Researcher: How does a nanobody grip a site made of an alanine-rich strand, nonpolar helix faces and scattered charges? Such small side chains offer little to hold. The target is a TlpA family protein disulfide reductase from an unclassified Streptomyces.

Target: MTGTAIDGRPIAVHDYRGNVLVVNAWASWCGPCRAEARDFSAVNTTLHTRGVRVMGVDTDASGAAGAAFAREHHVTYRSLHDPRTAQLLRIPKRLVSPQGYPYTFIVDRQGRIAAARMGQISRAELTALVEPLL

Starting nanobody: QVQLQESGGGLVQAGGSLRLSCAASGNIFSDDSMGWYRQAPGKEREFVASIDSEGYTLYADSVKGRFTISRDNAKNTVYLQMNSLKPEDTAVYYCAVGKPGLFVSPRFVKYWGQGTQVTVSS

The predicted pose of the binder on its target:
């Protein structure tokens, strides 16, 4: 996955190679996405030294909407802006959920998809999902 | 402590169907996920499908649209309905119980079955 982040700068999944990467598909209008945003930021911060990174995928039509959400909720990680889900569709179709935000998938240190979770995920659940890969 | 028993394998002609079953005995958690992997001769074991406790599913691209995973939580049993079988589907199929969530990597697997042979003739 590669493109422009909601901060306007380039972003790509391959830039995270060597880390366990948590990829979270979200939208600003999604209530459960709002509820979990702090948990993803906490994981991004607290597991950073153990080689865990978080990257969001903002599916809002407007990058401004996603950026405002990230500021309001103090999101600590960068998000790829993917309003037409063109980058999400590059992931094998089995992992794309056209009706279900949020969803999360875990990429291992070698860039391979290792696990996924549909729907809202807690900090404890997310930690358990990355731990086998560290 | 946990034993997985696969059944339903066998020999089938290309285009045919098989249904695999795997019953878990012992103490598995209600939120554990279940799944199927396969290994053809001379190849690494590969992911086929997984299903979480809420019924969400994940499939390998090579089987999506042809295979359907399902589970019966009351019986701790996972099923794999395999339709439109191809010779490339020939492998030993392994049942797996793993950590909550939809797993792909075998690092999330807690228990493996013994395997059941599926052979698809041309």
């Amino acid at each position: 996955m590669t493109g422009t982040a909601i901060d306007g700068r380039p972003i790509a999944v391959h830039d995270y190679r060597g880390n366990v990467l948590v990829v979270n598909a979200w939208a600003s209008w999604c209530g459960p996405c709002r509820a979990e945003a702090r948990d993803f930021s906490a994981v991004n911060t607290t597991l950073h030294t153990r080689g865990v990174r978080v990257m969001g995928v903002d599916t809002d039509a407007s990058g401004a909407a996603g950026a405002a959400f990230a500021r309001e909720h103090h999101v600590t990680y960068r998000s790829l802006h993917d309003p037409r889900t063109a980058q999400l569709l590059r992931i094998p179709k089995r992992l794309v959920s056209p009706q279900g935000y949020p969803y999360t998938f875990i990429v291992d240190r070698q860039g391979r998809i290792a696990a996924a979770r549909m729907g809202q995920i807690s900090r404890a659940e997310l930690t358990a999902l990355v731990e086998p890969l560290l | 402590q946990v034993q997985l028993q696969e059944s339903g394998g066998g020999l089938v002609q290309a285009g045919g169907s098989l249904r695999l079953s795997c019953a878990a005995s012992g103490n598995i958690f209600s939120d554990d996920s279940m799944g199927w992997y396969r290994q053809a001769p001379g190849k690494e074991r590969e992911f086929v499908a997984s299903i979480d406790s809420e019924g969400y599913t994940l499939y390998a691209d090579s089987v999506k649209g042809r295979f359907t995973i399902s589970r019966d939580n009351a019986k701790n049993t996972v099923y794999l309905q395999m339709n439109s079988l191809k010779p490339e589907d020939t492998a030993v199929y392994y049942c797996a119980v793993g950590k909550p969530g939809l797993f792909v990597s075998p690092r999330f697997v807690k228990y493996w079955g013994q395997g059941t042979q599926v052979t698809v003739s041309s």

Modeller: The structures here are computed, and so are the outcomes, which express how a prediction model rates each variant's interface. Numbering is sequential along each chain, with no antibody scheme.

Initially, the binder's CDR3 loop pairs backbone to backbone with target Ala114 and Ala116 and reaches the helix carrying Leu129, Pro132 and Leu133. CDR2 meets target Leu95 and Met118, while framework Asp61 forms a salt bridge with target Arg94. Each candidate changes the binder and is compared with the reference, the best design so far.

Researcher: Take Leu58Phe with Phe108Pro. In CDR2, Leu58 touches target Leu95; in CDR3, Phe108 covers target Ala114, Ala115, Leu129, Pro132 and Leu133. What happens?

Modeller: The modelled interface deteriorates sharply, with no reliable docking. Proline probably cannot cover that broad patch, though the bulkier residue at 58 could also be responsible.

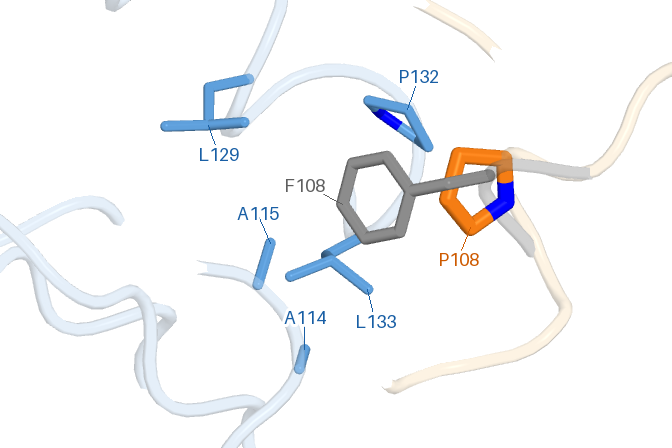
Phe108Pro overlaid on the reference pose near target Ala114, Leu129 and Pro132, with the old side chain gray, the new one orange and target residues blue. Dashes in these pictures mark polar contacts in a single prediction; a bond that most other predictions lack is treated as absent in the text.

Researcher: What about Gly101Gln alone? This CDR3 glycine only grazes target Ala116 and Arg117.

Modeller: It brings a steep deterioration, and the predicted placement becomes uncertain. The loop may lack room for a side chain here, or need a backbone shape that glycine adopts easily.

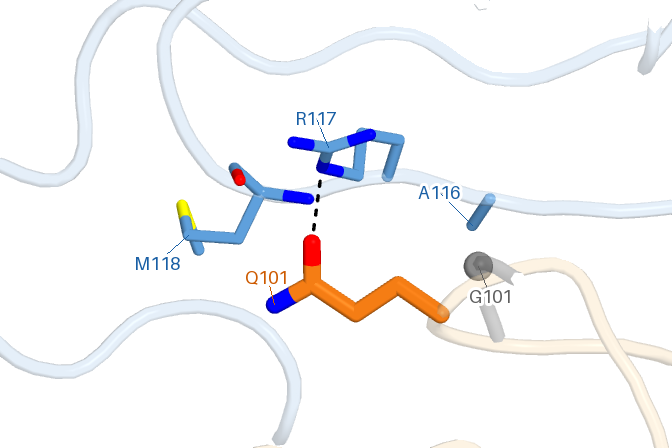
Gly101Gln beside target Ala116, Arg117 and Met118.

Researcher: Suppose Leu102His accompanies Phe108Tyr. Leu102, in CDR3, hydrogen-bonds through its backbone to target Ala116 and rests against Ala116 and Met118. Phe108 spans the strand and helix.

Modeller: The modelled interface deteriorates badly, leaving no trustworthy pose. Both changes bring polar groups to nonpolar contacts, a plausible cost that cannot be assigned to either alone.

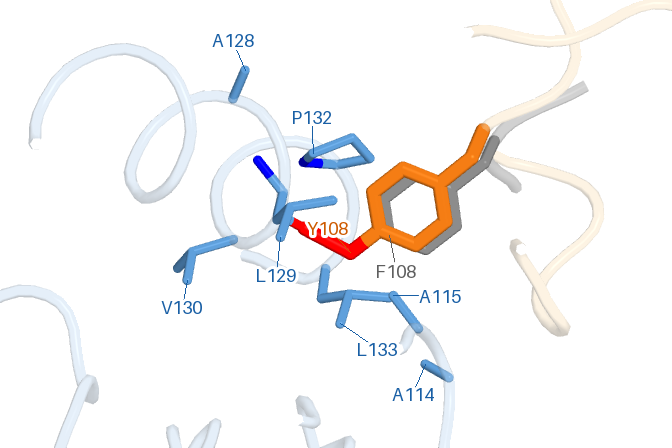
Phe108Tyr among target Ala114, Ala115, Leu129, Pro132 and Leu133.

Researcher: How about Tyr56Leu, Leu102Phe, Ser105Glu and Phe108Gln? Tyr56 in CDR2 shares target Met118 with Leu102, Ser105 in CDR3 bonds to the backbone of target Ala114, and Phe108 covers the nonpolar patch.

Modeller: Again the deterioration is large, and the model cannot settle on a complex. Glutamine seems a poor partner for that patch, but too much changes to single it out.

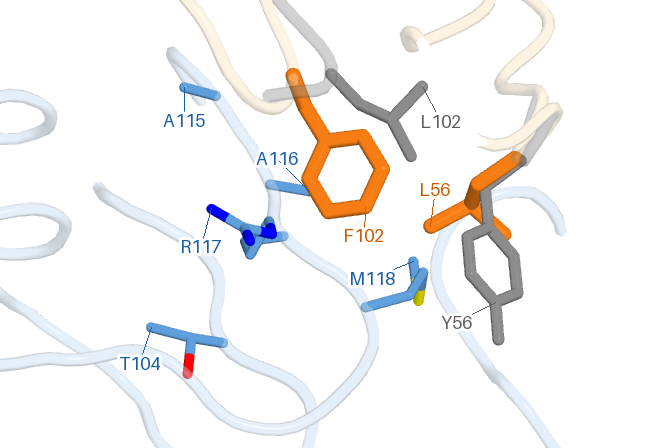
Leu102Phe and Tyr56Leu overlaid on the reference pose near target Ala116, Arg117 and Met118.

Researcher: And Ser105Asp by itself? The serine lies against target Ala114, besides making that backbone bond.

Modeller: The modelled interface improves, and this becomes the reference. Asp105 keeps both interactions and sits near target Asp108. Like charges ordinarily repel, so the contacts do not explain the gain.

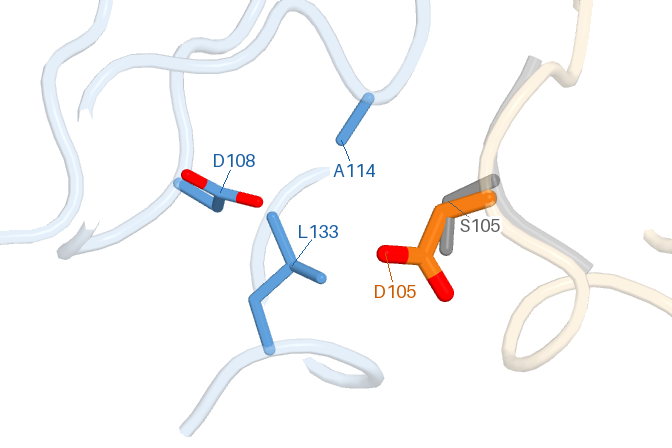
Ser105Asp with target Asp108, Ala114 and Leu133.

Researcher: Consider Glu54Arg, Leu58Ile, Phe103Pro and Phe108Leu. Glu54 in CDR2 has no steady partner, and Leu58 now touches target Leu95 and Val96. Phe103 in CDR3 brushes target Ala114, while Phe108 still bridges strand and helix.

Modeller: Together they improve the modelled interface, and all are carried forward. Arg54 hydrogen-bonds to the backbone of target Met118, despite nearby target Arg117. Ile58 meets target Arg94 and Leu95, Pro103 skims Ala114 and Ala115, and Leu108 holds a smaller patch, Leu129 and Pro132.

Elsewhere, binder Lys99 gains target Ala128, binder Asp105 gains Leu133, and binder Asp31 approaches the like-charged Glu125. The new hydrogen bond or a proline-stiffened loop may help, but neither is isolated.

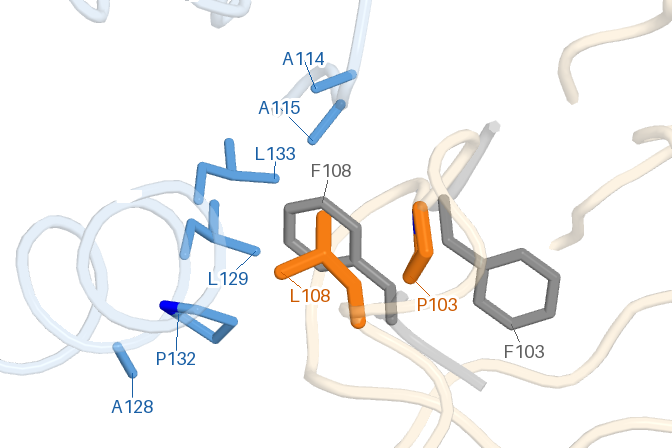
Phe108Leu and Phe103Pro near target Ala114, Ala115, Leu129 and Pro132.

Researcher: What does Gly101Ala do? The glycine still sits lightly against target Ala116 and Arg117.

Modeller: The modelled interface deteriorates severely, without a dependable pose. Since even a methyl group is costly, as glutamine was, tight space or backbone geometry seems the likely constraint.

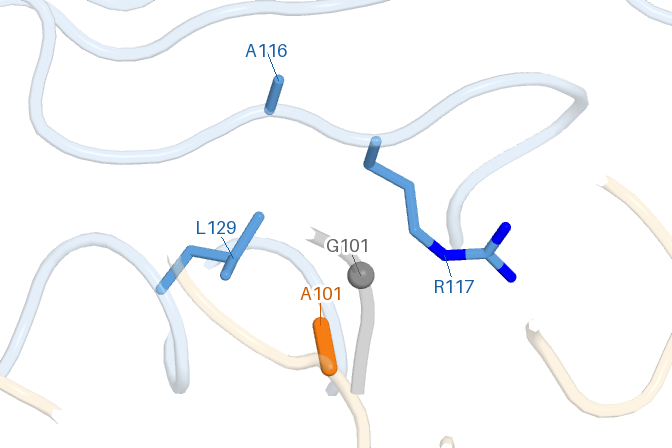
Gly101Ala near target Ala116, Arg117 and Leu129.

Researcher: Then Tyr56Gln with Leu102Gln? Tyr56 now contacts target Gln99 and Met118, and Leu102 both bonds to and rests on target Ala116.

Modeller: A large deterioration follows, and the docking is unresolved. Flexible polar amides probably substitute poorly for the ring and the leucine, although their effects are inseparable here.

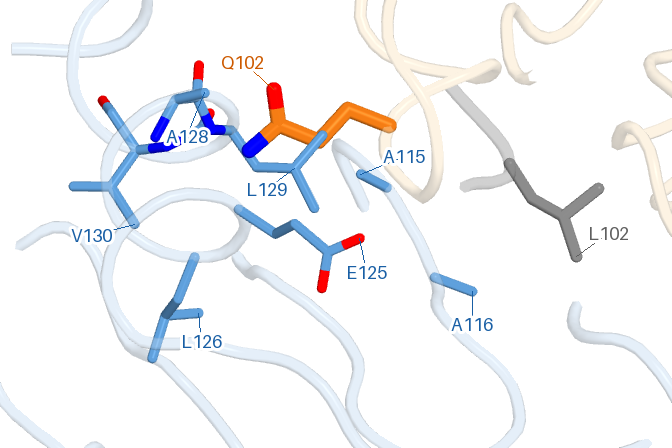
Leu102Gln overlaid on the reference pose near target Ala115, Ala116 and Leu129.

Researcher: How do Tyr56His, Val104Phe, Arg107Val and Leu108Val fare? Tyr56 touches target Gln99 and Met118. In CDR3, Val104 pairs with the backbone of target Ala114, Arg107 leans on Leu133, and Leu108 meets Leu129 and Pro132.

Modeller: The modelled interface deteriorates greatly, and no convincing arrangement emerges. Phenylalanine might crowd the strand while the shorter valines fall short of the helix.

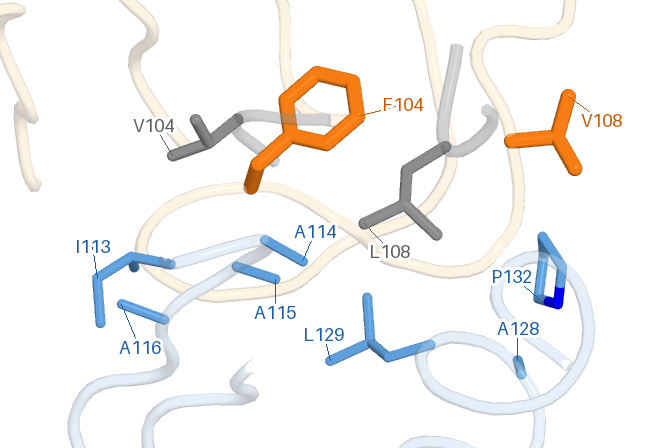
Val104Phe and Leu108Val overlaid on the reference pose near target Ala114, Leu129 and Pro132.

Researcher: Take Tyr56Val, Gly101Phe, Leu102Thr and Leu108Ile. The old residues touch, respectively, the target's Gln99 and Met118, Ala116 and Arg117 lightly, Ala116, and Leu129 and Pro132.

Modeller: The prediction loses any firm pose as the interface deteriorates steeply. Removing Gly101 could suffice, given the earlier single changes, so this says little about the others.

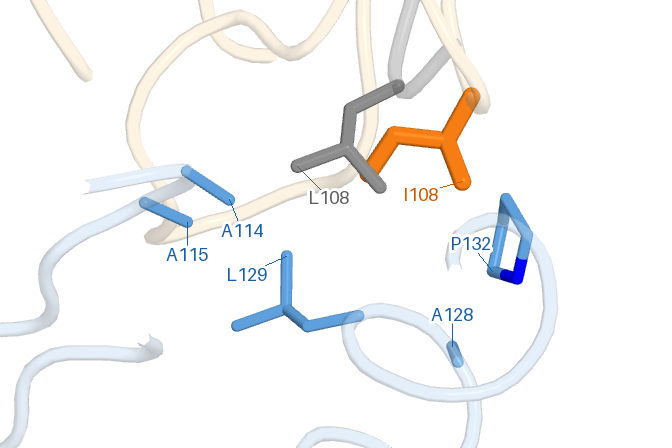
Leu108Ile overlaid on the reference pose near target Ala128, Leu129 and Pro132.

Researcher: What if Arg54Glu and Ile58Leu restore the starting residues? Arg54 bonds to target Met118, and Ile58 lies against target Arg94 and Leu95.

Modeller: The modelled interface deteriorates drastically, with no secure placement. At least one of these residues therefore matters with the present CDR3. Losing arginine's hydrogen bond is a possible cause, and glutamate's potential attraction to target Arg117 does not rescue the pair.

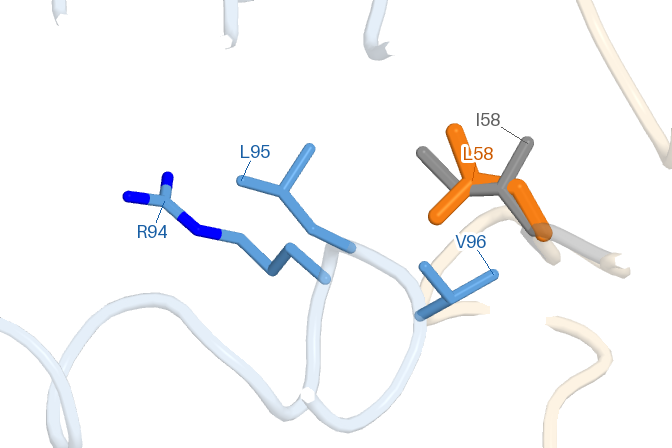
Ile58Leu overlaid on the reference pose beside target Arg94, Leu95 and Val96.

Researcher: And Leu102Phe on its own, at the leucine that bonds to and covers target Ala116?

Modeller: That alone makes the modelled interface deteriorate heavily, and the pose becomes unreliable. Being nonpolar is evidently insufficient; the ring may be too large or rigid.

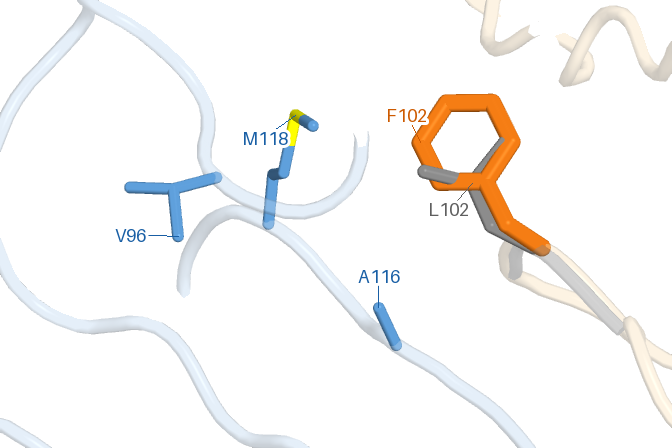
Leu102Phe near target Val96, Ala116 and Met118.

Researcher: What about Leu102Val, a smaller side chain at the same contact with target Ala116?

Modeller: Here too the deterioration is large. Val102 keeps the backbone hydrogen bond but loses the packing against Ala116. Together with phenylalanine, this suggests the position needs leucine's particular reach and shape.

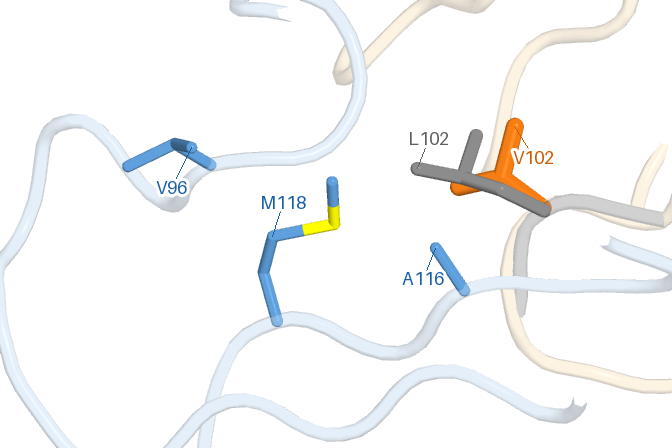
Leu102Val near target Val96, Ala116 and Met118.

Researcher: Consider Lys99Pro with Val104Ile, both in CDR3. Lys99 touches target Ala128 and Pro132, while Val104 bonds to and lies against target Ala114.

Modeller: The modelled interface improves, making this the reference. Pro99 contacts target Ala128 and Leu129, and Ile104 keeps valine's interactions while adding Ala115. Binder Pro100 now meets target Glu125, and binder Leu108 reaches Leu133. Binder Arg107 leaves Leu133 and forms a salt bridge with target Asp108, while binder Ile58 loses Leu95.

A more rigid loop and fuller coverage of the strand could both contribute, so the credit belongs to the pair.

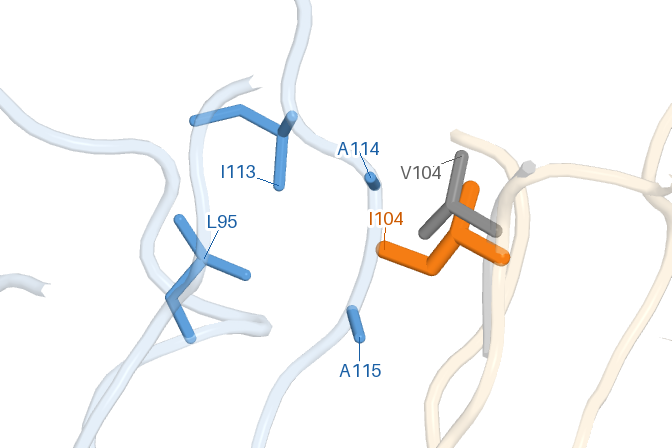
Val104Ile with target Leu95, Ile113, Ala114 and Ala115.

Researcher: How about Tyr56Leu and Ile58Val? Tyr56 now spans target Pro98, Gln99 and Met118, and Ile58 rests on target Arg94.

Modeller: The modelled interface deteriorates. Leu56 retains only Met118, Val58 keeps Arg94, and binder Arg107 regains target Leu133. The lost reach toward Pro98 and Gln99 is the likeliest cause, though valine may contribute.

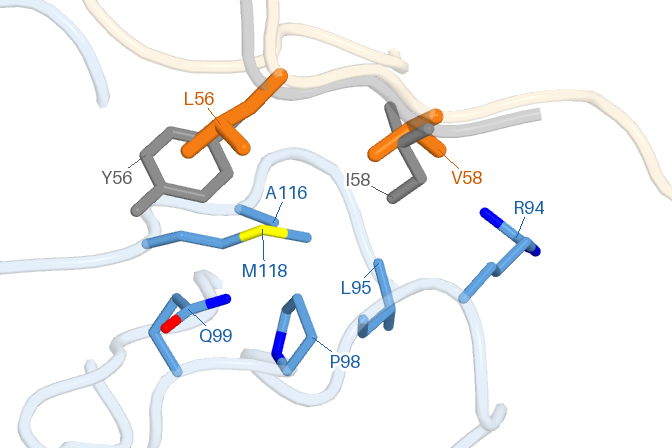
Tyr56Leu and Ile58Val near target Arg94, Pro98, Gln99 and Met118.

Researcher: Suppose we combine Arg54Gln, Tyr56His, Pro99Glu and Pro100Leu. Arg54 bonds to target Met118, and Tyr56 covers Pro98, Gln99 and Met118. Pro99 touches target Ala128 and Leu129, and Pro100 touches Glu125.

Modeller: The interface deteriorates in the model, and the nanobody docks differently. Gln54 meets target His14, and His56 grazes Arg17 and Gln110. Glu99 bonds to the backbone of target Met1 and forms a salt bridge with Arg90, while Leu100 contacts the target's Met1, Val23, Phe105 and Ile113. Altering both loops probably removes support for the earlier pose, and the new contacts do not compensate.

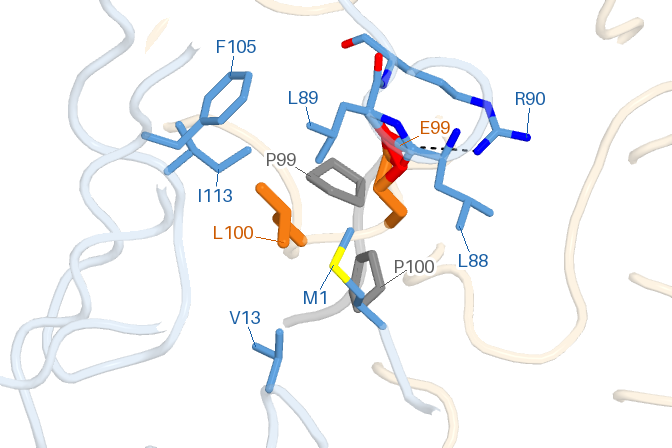
Pro100Leu and Pro99Glu, with the binders superimposed, near target Met1, Arg90, Phe105 and Ile113.

Researcher: What of Tyr56Trp, Pro103Trp, Ile104Asn and Asp105Lys? Tyr56 covers target Pro98, Gln99 and Met118, and Pro103 skims Ala114 and Ala115. Ile104 and Asp105 both bond to target Ala114, also touching Ala115 and Leu133 respectively.

Modeller: The modelled interface deteriorates profoundly, with no credible docking. Added bulk, lost nonpolar contact and reversed charge could each disturb the strand pairing or its surroundings.

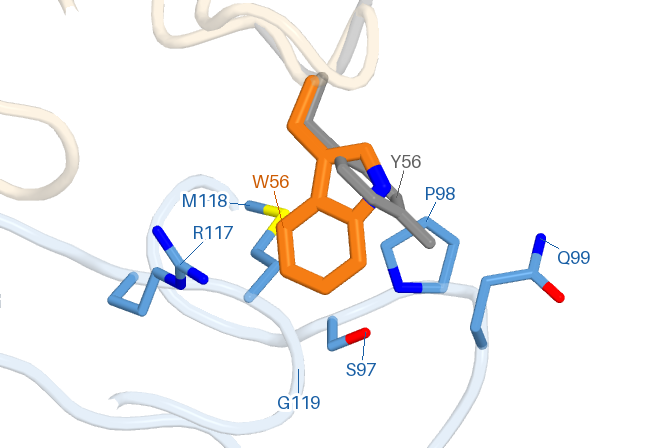
Tyr56Trp overlaid on the reference pose near target Pro98, Gln99 and Met118.

Researcher: Which design comes out best overall?

Modeller: The one carrying Glu54Arg, Leu58Ile, Lys99Pro, Phe103Pro, Val104Ile, Ser105Asp and Phe108Leu. Its modelled interface is greatly improved over the start and confidently predicted, though real binding is unknown.

Final nanobody: QVQLQESGGGLVQAGGSLRLSCAASGNIFSDDSMGWYRQAPGKEREFVASIDSRGYTIYADSVKGRFTISRDNAKNTVYLQMNSLKPEDTAVYYCAVGPPGLPIDPRLVKYWGQGTQVTVSS

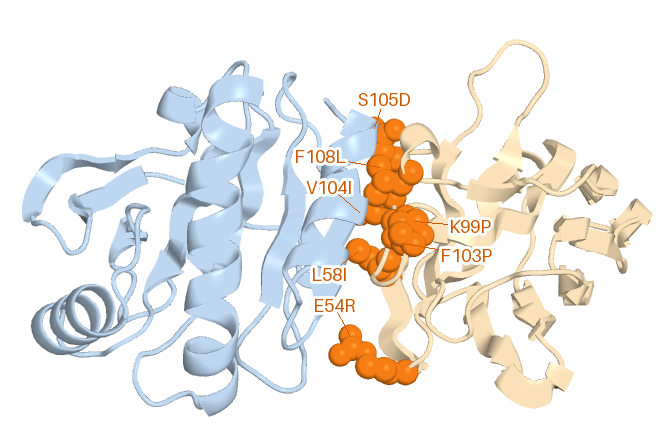
The whole final complex, with the target pale blue, the binder pale orange and side chains that differ from the start as orange spheres.

Researcher: So what does this target want from a binder?

Modeller: The predictions favor a CDR3 that pairs with the target strand at Ala114 and Ala116 through binder positions 102, 104 and 105. Single changes give the clearest guidance: glycine at 101, leucine at 102, and aspartate over serine at 105.

Evidence from combined changes favors isoleucine at 104 against the strand, prolines at 99 and 103, and leucine at 108 against target Leu129, Pro132 and Leu133. In CDR2, it favors Arg54 bonding to target Met118, Tyr56 covering Pro98, Gln99 and Met118, and Ile58 against Arg94. Binder Asp61 and Arg107 add salt bridges to target Arg94 and Asp108.

The predictions argue against a side chain at 101, against resizing Leu102 and, less directly, against polar replacements at the nonpolar contacts. Nearby like charges are tolerated in the best model, so close fit along the strand and helix appears a better guide than charge matching alone.